The target is a DUF3806 domain-containing protein from Actinomycetes.

Target sequence: MSLPVPLTVETAAALADSVVDAARQLNGVELDFSEASLAQVDAILDEFHEIGSRATASATVAFGAYIGEVLVRNAGYRWRDTTAEERDLYGGWPMVVARDADQKVANPIGKAFKRVDNGPGEGVAFFYTVMAQS

Starting antibody Fv, with its heavy chain (HC) and light chain (LC) each numbered sequentially: VH: QVQLVQSGSELKKPGASVKVSCKASGYTFTDYDMHWVRQAPGQGLEWMGWINVKKGIITYADDFKGRFVFSLDTSVSTAYLQISSLKAEDTAVYYCARSLGSFGILAYWGQGTLVTVSS VL: DIVMTQSPLSLPVTPGEPASISCKSSQSLYNELLFEFFLAWYLQKPGQSPQLLIYWASYRASGVPDRFSGSGSGTDFTLKISRVEAEDVGVYYCKQSKILNAFGQGTKLEIK

In silico complex, binder last:
């Protein structure tokens, strides 16, 4: 099943918004783009682990967009396309979030896939904490 | 190796009660939902309901609200189905099944427990 | 409540030939969180417990031969067996898990 919209710099926020609407169907899982909401994202991605990221790939990309948007809204990051060098180093992901103030780069889509495939040691709430630090 | 091992067959008279057990092994019992499924002789599968084992929340299908009670003993990784006031039409094989996540994908099944209700 | 309707209810097949089983739901099985249809297929061989074949309309469960494939979207789903083998005999059930759970009536596949 394909994403409702293609993931681009221009569509990442809309894709993250669609995740919020869908997550509400989990009986009141309310994603509000706060740092605290990432604990709920960790719990949802944990449910994908046994199935695997191949079968859950579209949802995992969408949650990656959500994680990135939390960094954008709260920690001074912006979406941009991955450079050729970054694709070589980071496994070919098409987009990252970057912070001009200190030149940090984060790969929230790749992180969501690692969380699904490798489990709680790849926690997205902890990832945010590390990447948000000055 | 996920395994669900159910208790043995039961022969009961109408009006009695029965308690079927489903002992789980090979995984963390509290991380996965447990479902119960009925199959009357020569008939199809009927979903009876499920337990969210972590939260202890039980949901029954409409036709199974009443005499059918699900319960757990997490200290021995066991789910139970109790049927009270047994009727002849309760004669069936009863299966437990574990889902993948909370998605209702019944990947692992017990061997089934035949309950026979006869005068 | 989502009603699941299978057809045919009985399916005699010659070994080596393809088989196709239809499952229709009374409402869309699309899940907006997963972007998948919450439809699974199970096989119950004679004298055995049911076993999972396909989940989310088209994903084969672990250990299921690639002659089994699932397809469909919305309310219309199909299980196909490209070449039926003797071990494929049994009753095939679809099940939805979008709103609670419900099985179809079953399709008995027999060798003729």
């Amino acid at each position: 099943m394909s994403l409702p919209v293609p993931l681009t710099v221009e569509t990442a926020a809309a894709l993250a918004d669609s995740v919020v609407d869908a997550a509400r169907q989990l009986n009141g899982v309310e994603l509000d783009f706060s740092e605290a909401s990432l604990a709920q994202v960790d719990a949802i991605l944990d449910e994908f682990h046994e199935i695997g990221s191949r079968a859950t790939a579209s949802a995992t990309v969408a949650f990656g967009a959500y994680i990135g948007e939390v960094l954008v809204r709260n920690a001074g990051y912006r979406w941009r396309d991955t450079t050729a060098e970054e694709r070589d180093l980071y496994g070919g992901w098409p987009m990252v979030v970057a912070r001009d103030a200190d030149q940090k780069v984060a790969n929230p889509i790749g992180k969501a896939f690692k969380r699904v495939d490798n489990g709680p040691g790849e926690g997205v709430a902890f990832f945010y904490t590390v990447m948000a630090q000055s | 190796q996920v395994q669900l091992v159910q208790s043995g067959s039961e022969l009961k008279k109408p009006g009695a009660s029965v308690k079927v057990s489903c002992k789980a092994s090979g995984y963390t019992f509290t991380d996965y939902d447990m479902h119960w499924v009925r199959q009357a002789p020569g008939q199809g599968l009927e979903w009876m309901g499920w337990i969210n084992v972590k939260k202890g929340i039980i949901t029954y299908a409409d036709d199974f609200k009443g005499r059918f009670v699900f319960s757990l003993d997490t200290s021995v990784s066991t789910a139970y189905l109790q049927i009270s006031s047994l009727k002849a039409e309760d004669t069936a094989v009863y299966y437990c099944a574990r889902s993948l996540g909370s998605f209702g994908i019944l990947a692992y099944w017990g061997q089934g427990t035949l309950v026979t209700v006869s005068s | 409540d989502i009603v699941m309707t299978q057809s045919p209810l009985s399916l005699p097949v010659t070994p080596g030939e393809p088989a196709s089983i239809s499952c229709k739901s009374s409402q869309s099985l699309y899940n907006e969180l997963l972007f998948e249809f919450f439809l699974a297929w199970y096989l119950q061989k004679p004298g055995q417990s049911p076993q999972l074949l396909i989940y989310w309309a088209s994903y084969r469960a672990s250990g299921v031969p690639d002659r089994f494939s699932g397809s469909g979207s919305g309310t219309d789903f199909t299980l196909k067996i490209s070449r039926v083998e003797a071990e494929d005999v049994g009753v095939y059930y679809c099940k939805q898990s979008k709103i609670l759970n419900a099985f179809g009536q079953g399709t008995k596949l027999e060798i003729k």

All structures and outcomes here are computed predictions, and none has been tested by experiment.

The first round puts aspartate in place of LC Asn31 and threonine in place of LC Leu33, both in CDR-L1. Asn31 has no consistent contact with the target, while Leu33 rests against the target's Ala22, Ala23, Leu26 and Phe63. After these replacements, the predicted affinity is lower, so the starting design remains the baseline, the best design so far. The variant cannot be placed on the target with confidence. A small, polar threonine may cover that hydrophobic patch poorly, though the new negative charge could also be responsible.

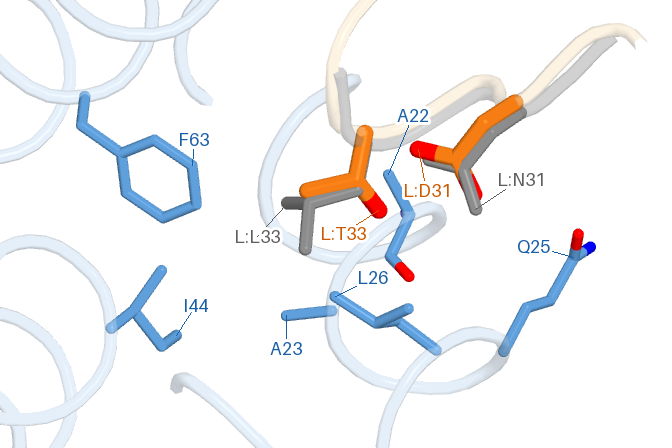
Aspartate in place of LC Asn31 and threonine in place of LC Leu33 near target Ala22, Ala23, Leu26 and Phe63, with old side chains gray, new ones orange and target residues blue. Throughout, dashed lines are the polar contacts of just the one model drawn; the text follows the consensus of the predictions, so the two can differ.

Round two tries proline in place of HC Leu100 and tryptophan in place of LC Phe35. Leu100, in CDR-H3, lies against target Glu50 and Ile51, and Phe35 touches target Met1, Pro4, Ser58, Ala59 and Ala62. Predicted binding worsens, and the baseline stands. Again no reliable pose emerges. Proline restricts the backbone and tryptophan needs extra room, so either could disturb the fit.

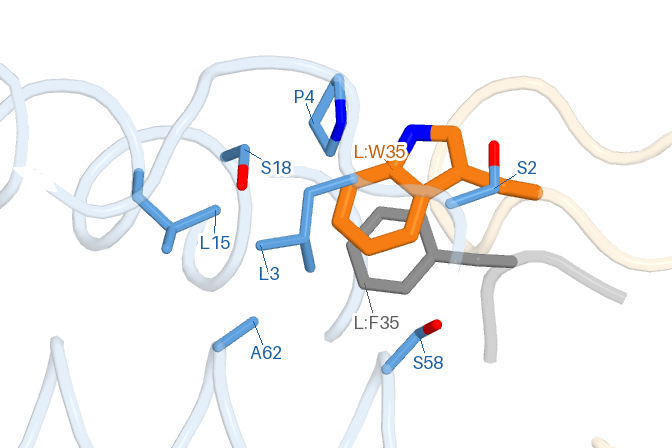
Tryptophan in place of LC Phe35, with target Pro4, Ser58 and Ala62 among the residues drawn.

Round three brings tyrosine in place of HC Phe103 and phenylalanine in place of LC Leu33. Phe103, in CDR-H3, contacts target Glu47, Phe48 and Ile51, and Leu33 still sits on the patch around target Ala22. According to the model, the pair probably raises affinity, and it becomes the baseline. Tyr103 packs against target Leu26 and Ile51 and hydrogen-bonds to Asn27 and Glu47, while Phe33 lies along target Asp21, Ala22 and Gln25. Elsewhere, HC Lys55 and LC Tyr55 gain hydrogen bonds to the backbone of target Gly28 and Ile51, respectively, and LC Leu34 reaches target Leu26. HC Ser102 loses its backbone bond to target Glu47. Tyrosine plausibly suits a site that mixes hydrophobic and polar groups, but the credit cannot be divided between the replacements.

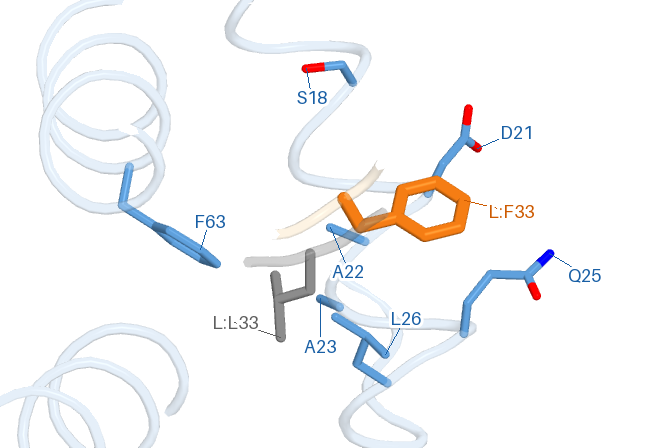
Phenylalanine in place of LC Leu33 beside target Asp21, Ala22, Gln25 and Leu26.

Round four tests glutamine in place of LC Asn31, which now just grazes target Leu26. The predicted outcome is a gain in binding, and the replacement is kept. Gln31 settles against Leu26. Its extra methylene probably supplies the reach that asparagine lacks, while keeping the same neutral amide.

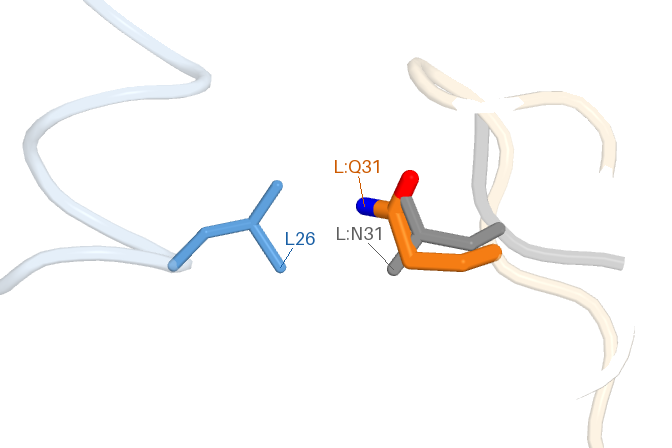
Glutamine in place of LC Asn31 next to target Leu26.

Round five combines glycine in place of HC Ser102 with phenylalanine in place of HC Tyr108, both in CDR-H3. Ser102 hydrogen-bonds to target Glu47, whereas Tyr108 only brushes target Glu50. This variant is expected to bind much worse and is set aside. Gly102 makes only glancing contact with target Leu26 and Glu47, and Phe108 stays as marginal as the tyrosine. The lost serine hydrogen bond, perhaps with a more flexible loop, is the likelier cause, although this round does not isolate it.

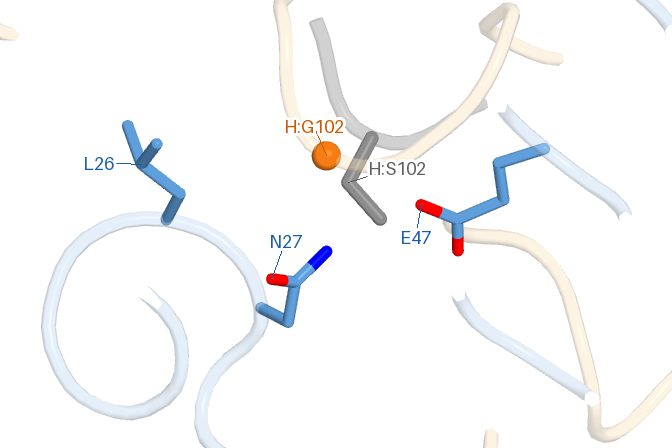
Glycine in place of HC Ser102 near target Leu26, Asn27 and Glu47.

Round six places phenylalanine at LC Leu34, a CDR-L1 residue that leans on target Leu26. In the prediction, the variant behaves as a greatly improved binder, and it takes over as the baseline. Phe34 keeps Leu26 and adds target Phe48, Thr56 and Ala59. HC Ser102 also gains a hydrogen bond to target Asn27 and recovers its backbone bond to Glu47, and LC Tyr55 packs against target Ile51. The larger ring seems to fill a mostly hydrophobic space between helices, which may seat the neighboring loops better too.

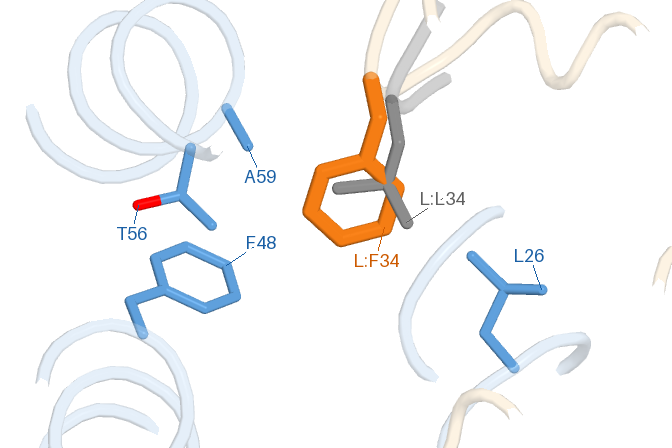
Phenylalanine in place of LC Leu34 among target Leu26, Phe48, Thr56 and Ala59.

Round seven tries leucine in place of LC Phe38, a CDR-L1 residue with no persistent target contact. Afterward the computed affinity is far lower, so Phe38 stays. Leu38 makes no lasting contact either, yet HC Ser102 loses its hydrogen bond to target Asn27. Direct contacts do not explain the drop. The ring may support the binding loops from within the antibody.

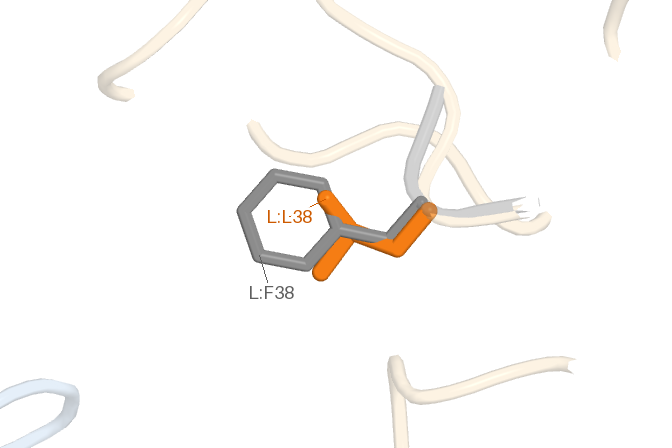
Leucine in place of LC Phe38, with no target residue close enough to be drawn.

Round eight pairs aspartate in place of HC Ser102 with glycine in place of LC Phe34. Ser102 is bonded to target Asn27 and Glu47, and Phe34 sits among target Leu26, Phe48, Thr56 and Ala59. Modelled binding worsens sharply, and neither replacement is kept. The antibody adopts a different pose, in which Asp102 makes a backbone hydrogen bond with target Arg54 but lies near the like charge of Asp117. Gly34 scarcely reaches target Leu3. Removing the ring and bringing a carboxylate toward target Glu47 could each undermine the earlier pose.

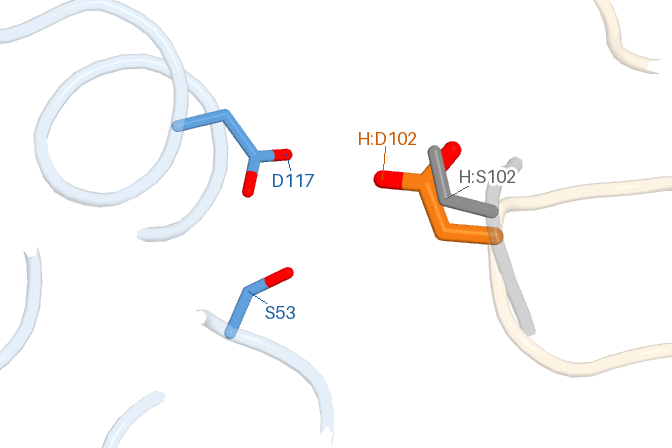
Aspartate in place of HC Ser102 with target Ser53 and Asp117, the old binder being superimposed on the new pose.

Round nine tests isoleucine in place of LC Phe34, whose ring spans target Leu26, Phe48, Thr56 and Ala59. The model suggests this lowers affinity substantially, so the baseline holds. Ile34 retains Leu26 and Ala59 but misses Phe48 and Thr56. HC Ser102 loses its bond to target Asn27 and its backbone bond to Glu47, and LC Phe33 trades target Val19 for Asp21. New packing by HC Leu100 and Ile105 on target Ile51 evidently does not compensate. With leucine and isoleucine both trailing phenylalanine, the site appears to need size and shape as well as hydrophobicity.

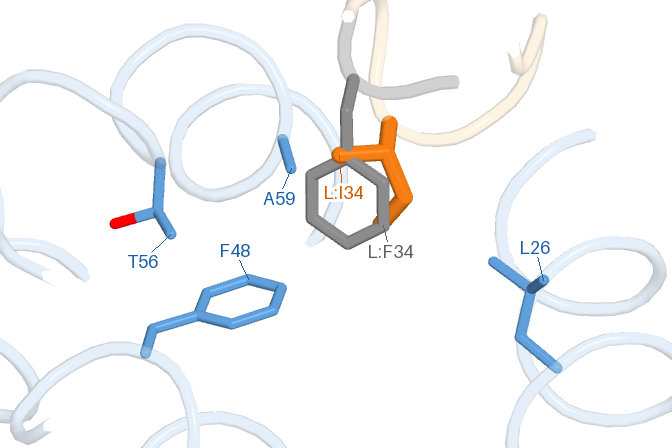
Isoleucine in place of LC Phe34 among target Leu26, Phe48, Thr56 and Ala59.

Round ten puts serine in place of LC Tyr59, a CDR-L2 residue resting on target Ala55. The computed result is a large loss of binding, and the tyrosine is retained. Ser59 has no stable contact with the target. It is probably too short to cover the helix surface as the ring does.

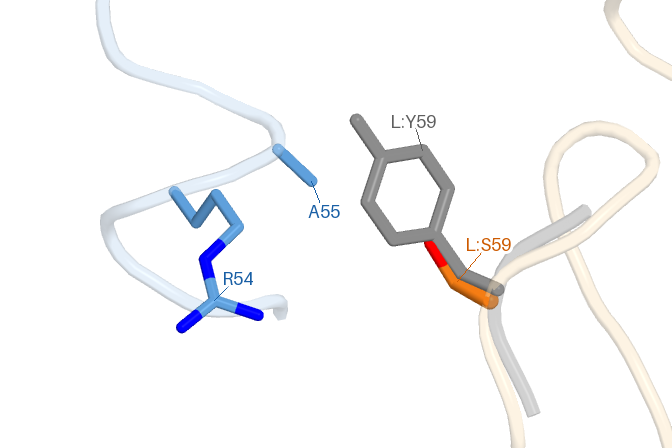
Serine in place of LC Tyr59 near target Arg54 and Ala55.

Round eleven tries tyrosine in place of HC Ser102, the hydrogen-bonding partner of target Asn27 and Glu47. This variant is predicted to bind much worse, leaving the baseline unchanged. No trustworthy pose is found. Tyrosine keeps a hydroxyl but carries it far from the backbone on a bulky ring. Together with the glycine and aspartate variants, this suggests a tight site suited to a small, neutral hydrogen-bond donor.

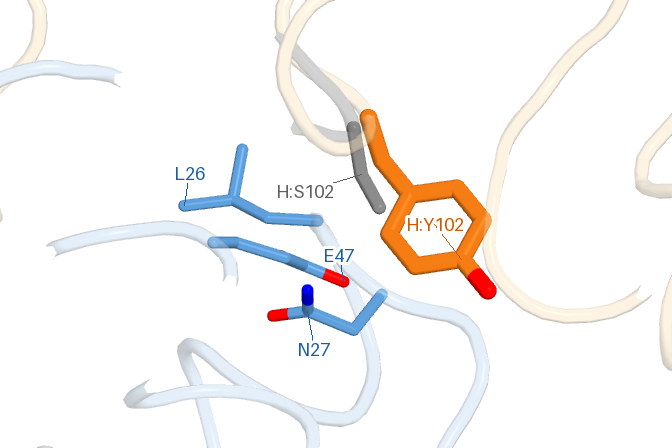
Tyrosine in place of HC Ser102 near target Leu26, Asn27 and Glu47.

Round twelve introduces arginine in place of HC Leu100, which packs against target Glu50. The variant behaves as a severely weakened binder in the model and is dropped. Its pose is uncertain, so any explanation is tentative. Although target Glu47 and Glu50 are nearby, HC Arg98 already pairs with Glu50 in the starting design, and another long, charged side chain may fit poorly where a compact hydrophobic one sits.

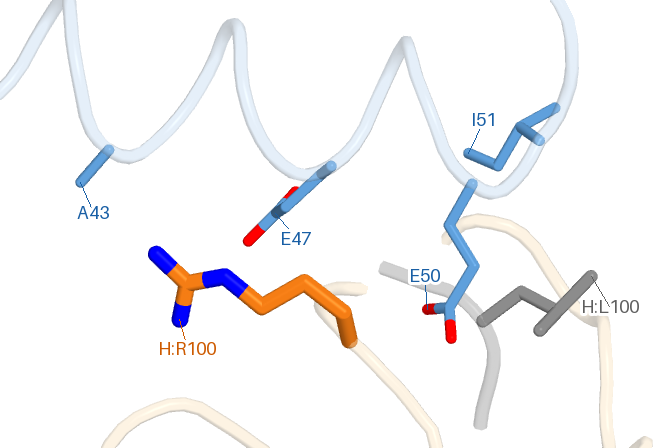
Arginine in place of HC Leu100, overlaid on the earlier design's pose near target Glu47, Glu50 and Ile51.

Round thirteen uses lysine in place of LC Phe35 and glutamine in place of LC Glu36, both in CDR-L1. Phe35 now touches target Pro4 and Ser58, and Glu36 hardly meets target Ala55. With both replacements the predicted affinity is higher, and they enter the baseline. Lys35 keeps the Ser58 contact, and Gln36 hydrogen-bonds to the backbone of Ala55. HC Leu100 and Ile105 also pack against target Ile51, and HC Tyr103 against target Asn27. Glutamine can donate a hydrogen bond to a backbone carbonyl, which charged glutamate cannot, and less negative charge may suit this acidic target. Neither replacement is tested alone.

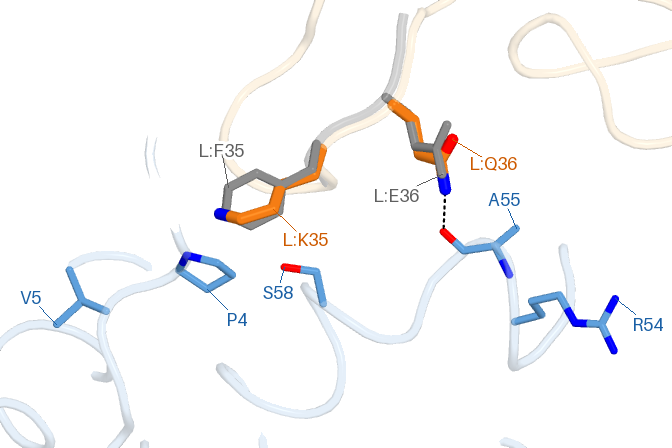
Lysine in place of LC Phe35 and glutamine in place of LC Glu36 near target Pro4, Ala55 and Ser58.

Round fourteen puts alanine in place of HC Tyr32, a CDR-H1 residue lying against target Glu50. Predicted binding holds about steady, and the baseline keeps its tyrosine. Ala32 loses the contact, HC Tyr103 shifts its packing from target Asn27 to Glu47, and HC Ser102 loses its backbone bond to Glu47. The Tyr32 contact therefore seems to contribute little.

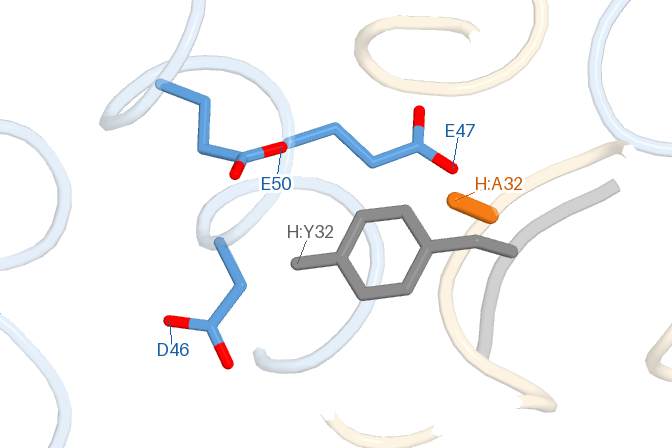
Alanine in place of HC Tyr32 near target Asp46, Glu47 and Glu50.

The best design is the one from round thirteen, carrying HC Tyr103 and LC Gln31, Phe33, Phe34, Lys35 and Gln36. Its interface is modelled with confidence, and it is predicted to bind far better than the starting design.

Final sequence: VH: QVQLVQSGSELKKPGASVKVSCKASGYTFTDYDMHWVRQAPGQGLEWMGWINVKKGIITYADDFKGRFVFSLDTSVSTAYLQISSLKAEDTAVYYCARSLGSYGILAYWGQGTLVTVSS VL: DIVMTQSPLSLPVTPGEPASISCKSSQSLYQEFFKQFFLAWYLQKPGQSPQLLIYWASYRASGVPDRFSGSGSGTDFTLKISRVEAEDVGVYYCKQSKILNAFGQGTKLEIK

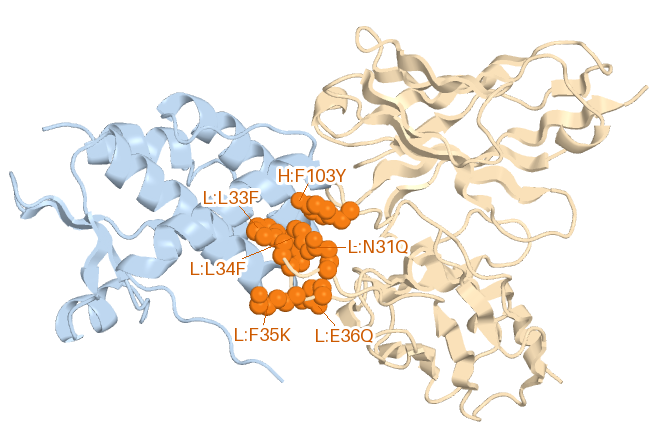
The whole final complex, with the target pale blue, the binder pale orange and the side chains that differ from the start as orange spheres.

For this target, the predictions favor aromatic rings laid against its helices. The clearest case is phenylalanine at LC 34, reaching target Leu26, Phe48, Thr56 and Ala59. Beside it, LC Phe33 ends up covering target Val19, Ala22, Ala59, Ala62 and Phe63, while LC Trp56 and Tyr59 cover the surface around target Ala55. LC Phe38 is worth keeping despite its lack of direct contact.

Around target Asn27 and Glu47, the model prefers neutral hydroxyls, from a small serine at HC 102 and a tyrosine at HC 103. HC Leu100 supplies hydrophobic packing on target Ile51, and HC Arg98 a salt bridge to target Glu50. Glutamine is favored at LC 31 and, alongside Lys35, at LC 36, while HC 32 tolerates alanine. The predictions argue against smaller side chains at LC 34, 38 and 59, a bulky ring at HC 102 and arginine at HC 100. Less certainly, because they are tested only in pairs, they also discourage proline at HC 100, glycine at HC 102 and added aspartates at the interface.